# A nanobody against a replication protein A C-terminal domain-containing protein

The surface this nanobody covers is largely helical, with leucines and tyrosines lying alongside charged side chains. It belongs to a replication protein A C-terminal domain-containing protein from unclassified Candidatus Dadabacteria.

Target sequence: MDLLETYQKSVWVIRYLKKHQRGVASPGVNIDEIARAFRIKRADIYPAIDYLIKEGYVVRPDESNDGLIRLTYKALTTL

Starting nanobody: QVQLQESGGGLVQAGGSLRLSCAGSGRISDVNTMAWFRQAPGKEREFVSSIRWIDDSTVYRDSVKGRFTIARDNAANAVYLQMNSLKPEDTAVYYCAALDLSEQYLYWGQGTQVTVSS

Predicted starting complex, target first:
């Protein structure tokens, strides 16, 4: 069950980032914003984010603000 | 698009073995992860095992570790689930799934019934 949800949420996160990220130079989208949009707890979105980082689709662009994520160049060119 | 077709299900006695196959057509080599899920009557669909396409790293549900093995066959564009030491609680419809992040889609097969008699 947990990995089914993780894979489904991974698709949702990519779609959200494509719609709300403003290109490759984006400073990132706040994870809290995404959790609110999906009506889920912040903690429930992290497995999907971790999976997407491992797959090379998402990065945290700012080490001083770990609440921000964005699509990588790989994701933007393949999506 | 990816189409998935499972095979190899059937009726087996407890302690027995089955090997499920999932044949993919289309761009199966482009998917990120292939997985097996199962659903027993009246229960939610649950994760069984997955294999990451690029490096063959695997994940197993705890209750099947040591009994089930997921593997792929590059030549056949197929994923297999070898199920050993089967128990009645393994009875379910088994579904193959393919996660394609570039298409933002989770593909599903039609399912194959596995029934383990006590």

Numbering is sequential along each chain and follows no antibody scheme. All structures and rankings here come from prediction, not measurement.

Initially, the nanobody's framework covers target L3, L4 and Y7. Its CDR1 and CDR2 loops make polar contacts with target Y7, Y51 and E55, while CDR3 reaches across to target I14, R15, Y57 and T78. Each trial modifies the current lead, beginning with this design.

## Trial 1: L99W

With L99W in CDR3, the design ranks far lower. Leucine rests against target Y7 and Y51, whereas the variant cannot be placed reliably. The indole is probably too large for the space beside these rings.

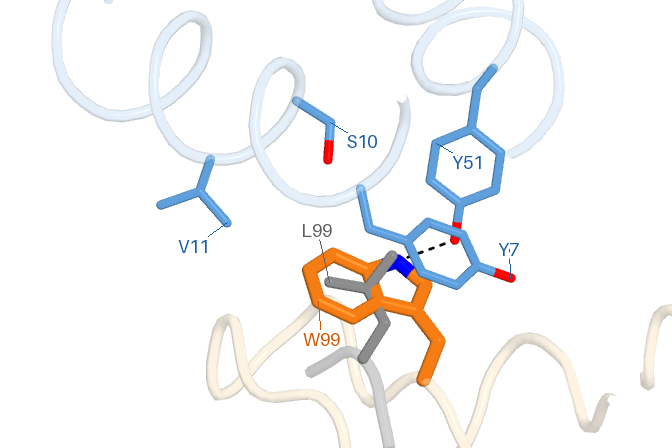
L99W near target Y7, S10, V11 and Y51, with the old side chain gray, the new one orange and target residues blue. The close-ups each come from a single predicted structure, whose polar contacts are dashed; the text follows the consensus of the predictions, so the two can differ.

## Trial 2: S50M/Q104L

Predicted affinity decreases sharply with S50M/Q104L. In the current lead, S50 of CDR2 hydrogen-bonds to target Y7, and Q104 of CDR3 lies against target I14 and R15. Methionine lacks serine's hydroxyl, but the variant's binding mode is uncertain and neither substitution can be blamed alone.

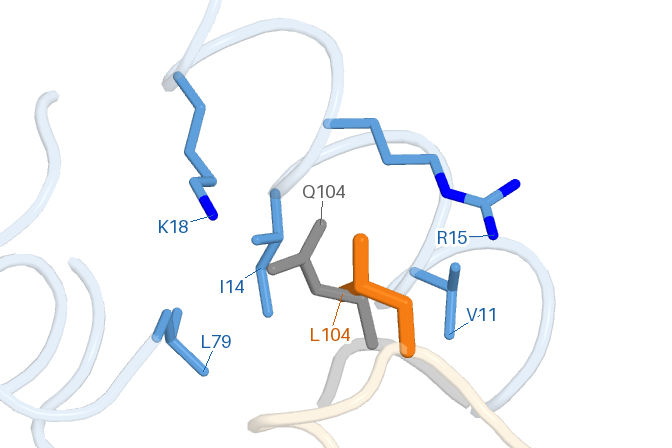
Q104L beside target V11, I14, R15 and K18.

## Trial 3: Y105P

The CDR3 substitution Y105P makes the modelled interface deteriorate severely. Tyrosine only grazes target V11, so its contacts hardly explain why no dependable complex emerges. Proline may impose an unsuitable backbone shape here.

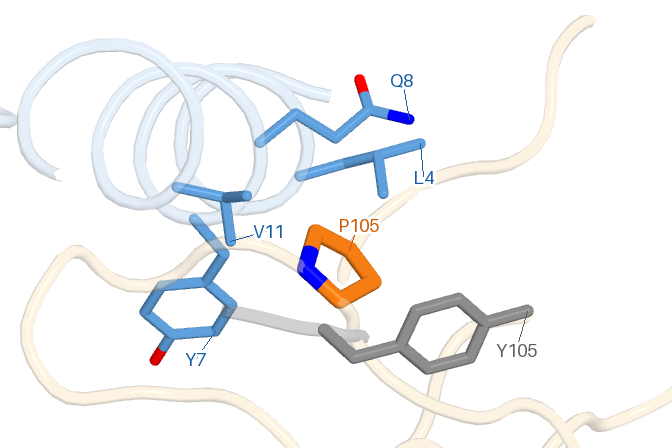
Y105P overlaid on the earlier pose, with target L4, Y7, Q8 and V11.

## Trial 4: D56G

D56G, in CDR2, ranks higher and becomes the current lead. Neither aspartate nor glycine touches the target consistently, so contacts do not explain the gain. Removing a charge or freeing the loop's turn might help indirectly.

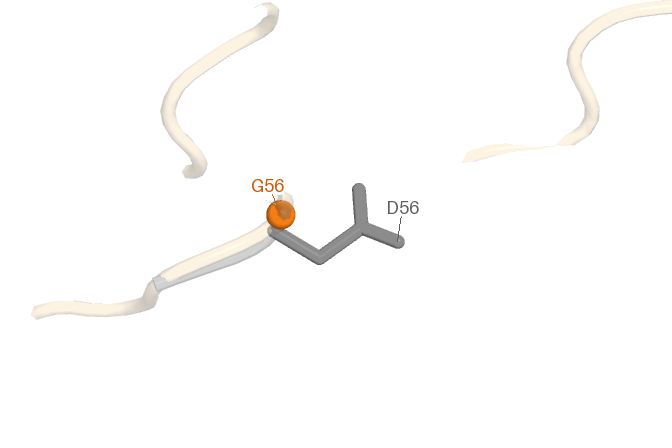
D56G, with no target residue close enough to be drawn.

## Trial 5: S102W

Introducing S102W into CDR3 greatly decreases predicted affinity. Serine skims target Y57, T78 and L79, while tryptophan presses on Y57 and T78 and hydrogen-bonds to Y57. Binder N32 also switches its hydrogen bond from target E55 to Y57. The new contacts may cost more than they return if the loop must strain to accommodate the ring.

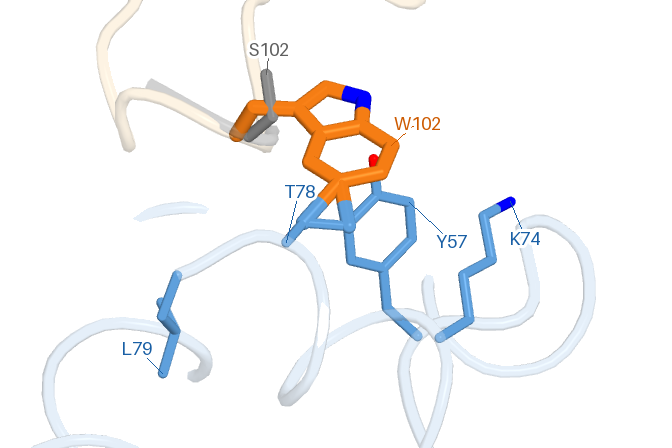
S102W among target Y57, K74, T78 and L79.

## Trial 6: L101F

The modelled interface deteriorates markedly with L101F. This CDR3 leucine nestles among target I14, Y51, L52, E55 and Y57, and the variant finds no convincing fit. Although also hydrophobic, a flat ring seems to have the wrong shape for this site.

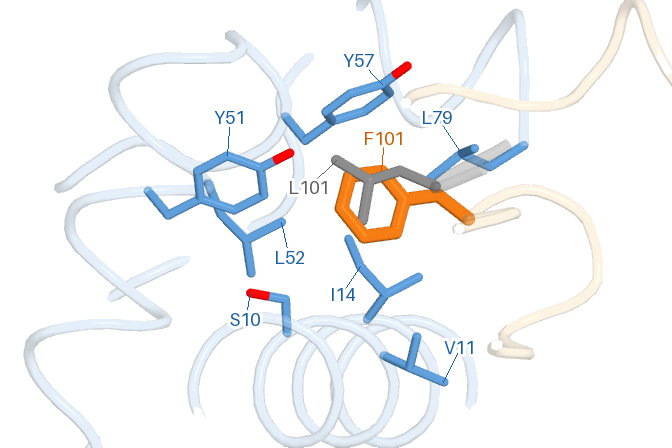
L101F with target I14, Y51, L52, Y57 and their neighbors.

## Trial 7: N32Q

N32Q, in CDR1, ranks far below the current lead. Asparagine hydrogen-bonds to target E55, but glutamine's partners cannot be assigned with confidence. Since the amide is retained and only moves a methylene further out, reach appears to matter.

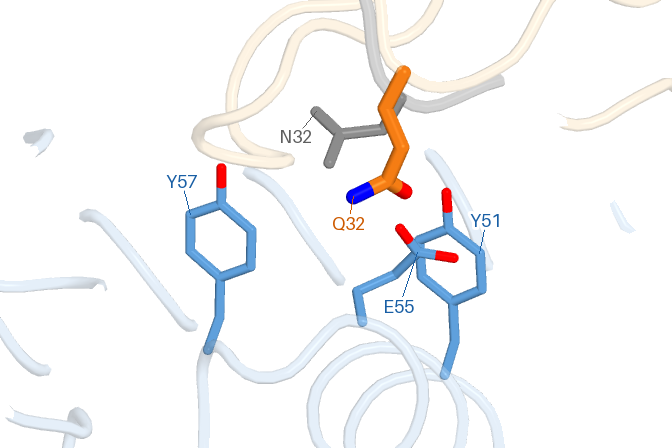
N32Q superimposed on the earlier pose, near target Y51, E55 and Y57.

## Trial 8: S50I/R52F

The CDR2 pair S50I/R52F brings a large decrease in predicted affinity. Binder S50 hydrogen-bonds to target Y7, while binder R52 lies along target K54 and forms a salt bridge with E55. The nonpolar replacements can supply neither polar bond, and the complex becomes poorly defined. Either substitution, or both, could be responsible.

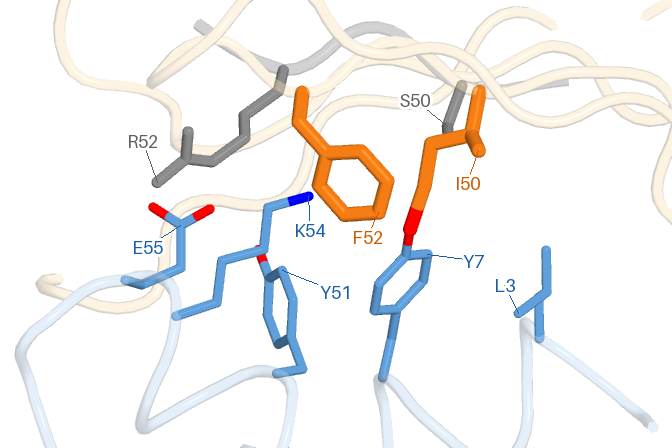
S50I/R52F facing target L3, Y7, Y51, K54 and E55.

## Trial 9: Q104W

Q104W ranks much lower. Glutamine lies against target I14 and R15, and its backbone hydrogen-bonds to R15. With tryptophan, no trustworthy arrangement is predicted, perhaps because its bulk keeps CDR3 from approaching the helix.

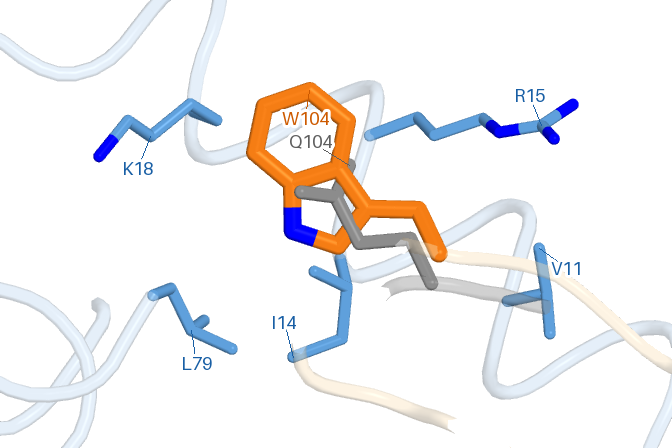
Q104W near target V11, I14, R15, K18 and L79.

## Trial 10: N32R

With N32R, predicted affinity decreases steeply. Arginine could in principle turn asparagine's hydrogen bond with target E55 into a salt bridge, yet the nanobody's placement becomes uncertain. As with glutamine, excess length is a plausible cause, which a complementary charge does not offset.

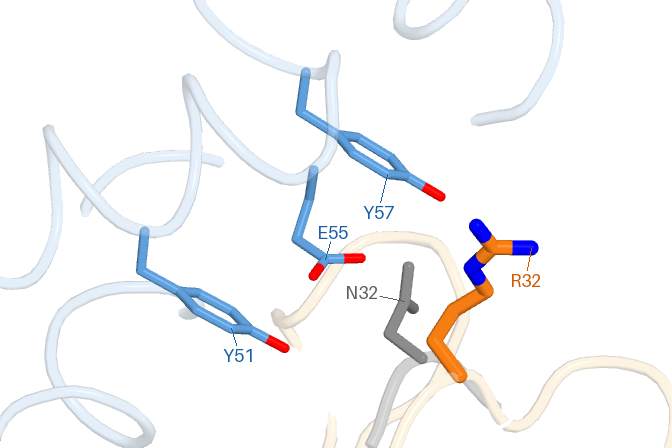
N32R laid onto the earlier pose, beside target Y51, E55 and Y57.

## Trial 11: L101I

L101I causes the modelled interface to deteriorate greatly. Leucine's seat among target I14, Y51, L52, E55 and Y57 gives way to an unresolved binding mode. Isoleucine has the same volume but branches nearer the backbone, so this result, like that for phenylalanine, suggests selection by shape.

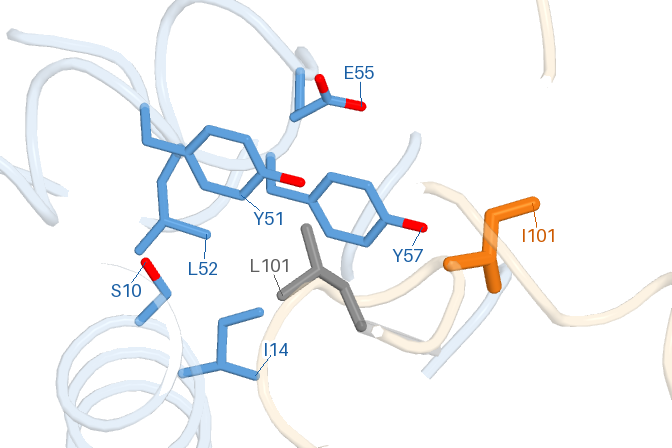
L101I overlaid on the earlier pose, amid target I14, Y51, L52, E55 and Y57.

## Trial 12: S102N/L106G

The CDR3 pair S102N/L106G ranks far lower. Both original residues make only glancing contact, S102 with target Y57, T78 and L79, and L106 with target L4, Y7, Q8 and V11. The variant does not dock reliably. Glycine may loosen the loop or remove nonpolar cover, but its effect cannot be separated from asparagine's.

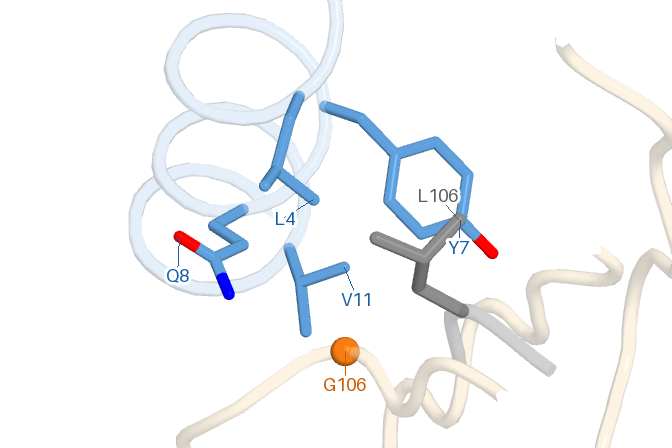
L106G opposite target L4, Y7, Q8 and V11.

## Trial 13: Q104P

Predicted affinity increases greatly with Q104P, which joins D56G in the current lead. Proline keeps glutamine's contacts with target I14 and R15, including the backbone hydrogen bond, and also meets target V11. Binder S102 gains hydrogen bonds to target Y57 and, through its backbone, K18, while binder N32 trades target E55 for Y57.

The compact ring may hold CDR3 in a shape that suits the helix, as leucine and tryptophan would not. The N32 switch is unlikely to suffice, since it also accompanies S102W.

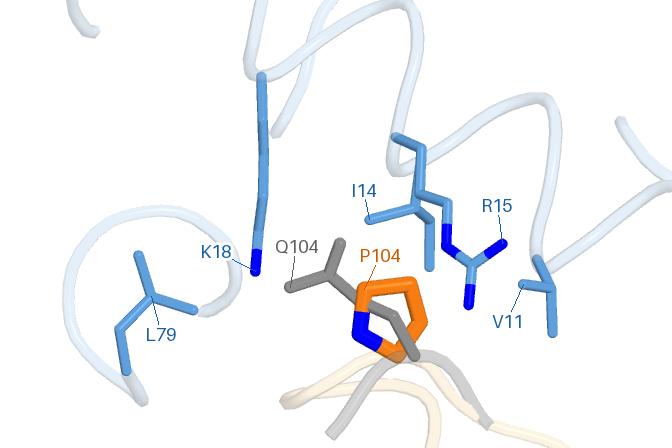
Q104P beside target V11, I14, R15, K18 and L79.

## Trial 14: Y105T

Y105T ranks about the same, so the current lead stands. Threonine, like tyrosine, only brushes target V11 and R15, although binder S102 loses its packing against target T78. The aromatic ring appears dispensable, which supports a backbone explanation for Y105P.

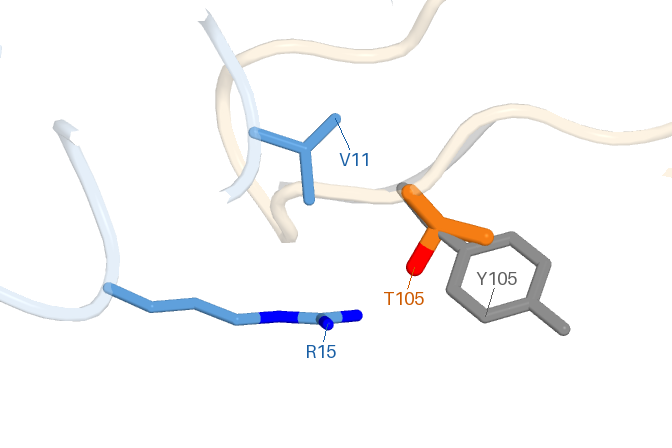
Y105T near target V11 and R15.

## Trial 15: A35F

The modelled interface deteriorates sharply with A35F in CDR1. Alanine scarcely reaches target Y7. Phenylalanine packs against it, but binder T33 and F37 lose their packing on that tyrosine and binder S50 loses its hydrogen bond to it. The added ring seems to crowd out better partners.

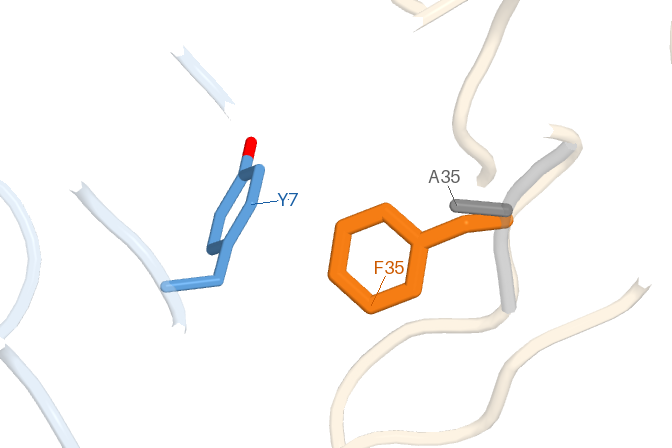
A35F next to target Y7.

## Trial 16: S102A

S102A leaves predicted affinity essentially unchanged and is not carried forward. Alanine gives up serine's hydrogen bonds to target Y57 and T78 and its packing on T78, but keeps the backbone bond to target K18. The hydroxyl apparently adds little, perhaps because water satisfies these groups equally well.

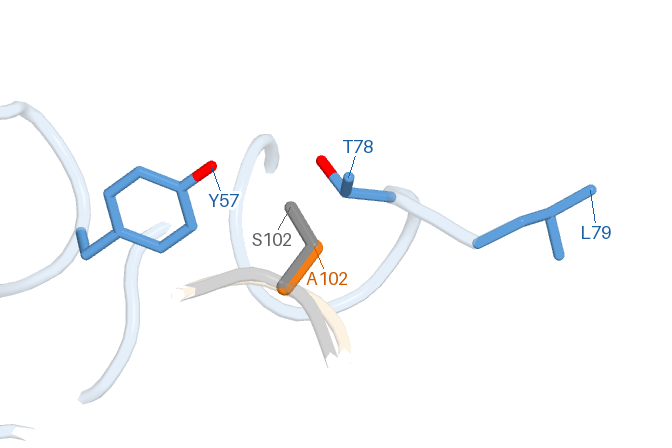
S102A with target Y57, T78 and L79.

## Trial 17: T33V/Y105T

With T33V/Y105T the modelled interface improves, and both substitutions are kept. In CDR1, valine preserves threonine's packing on target Y7 but loses the hydrogen bond to target Y51. Binder position 105 stays peripheral. Binder L101 exchanges target I14, Y51 and E55 for S10 and L79, and binder S102 also gains contact with L79.

Because Y105T alone is neutral on the same lead, T33V probably drives the gain, though the two may cooperate. A nonpolar group of similar shape may suit the neighboring tyrosines better.

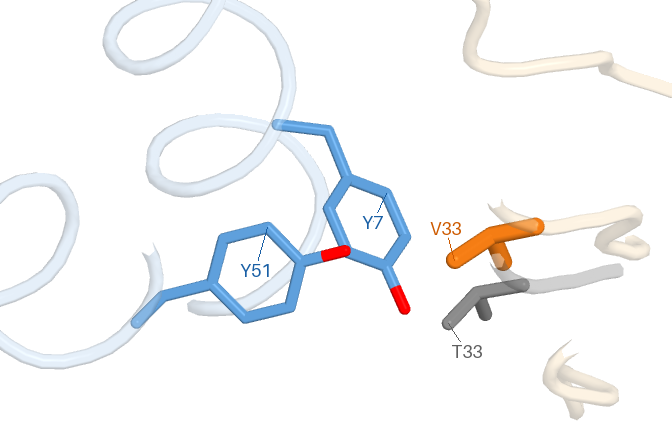
T33V beside target Y7 and Y51.

## The design with T33V/D56G/Q104P/Y105T

The best design overall carries T33V/D56G/Q104P/Y105T. It ranks far higher than the starting nanobody, and its interface is predicted with confidence.

Final sequence: QVQLQESGGGLVQAGGSLRLSCAGSGRISDVNVMAWFRQAPGKEREFVSSIRWIDGSTVYRDSVKGRFTIARDNAANAVYLQMNSLKPEDTAVYYCAALDLSEPTLYWGQGTQVTVSS

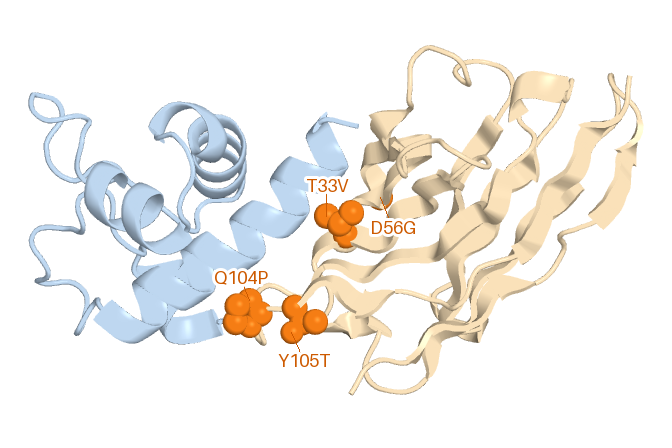
The whole final complex, with the target pale blue, the binder pale orange and side chains that differ from the start as orange spheres.

## What this target wants from a binder

The predictions favor close nonpolar cover of the target's helices. Binder F37, F47 and W108, none of them varied, cover target L3, L4 and Y7. Valine at binder position 33 and leucine at 99 suit target Y7, leucine at 101 fits beside target L52 and Y57, and proline at 104 lies against target V11, I14 and R15.

The favored designs also keep a short amide at binder position 32 and CDR3 backbone bonds to target R15 and K18. They retain binder S50 and R52 as polar partners for target Y7 and E55, although these are tested only in paired substitutions. Binder position 102 accepts serine or alanine, 105 accepts tyrosine or threonine, and glycine is preferred to aspartate at 56.

The predictions disfavor aromatic bulk at binder positions 35, 99, 101, 102 and 104, longer side chains at 32, altered branching at 101 and proline at 105. On this surface, side-chain fit and loop shape appear to matter more than added contact.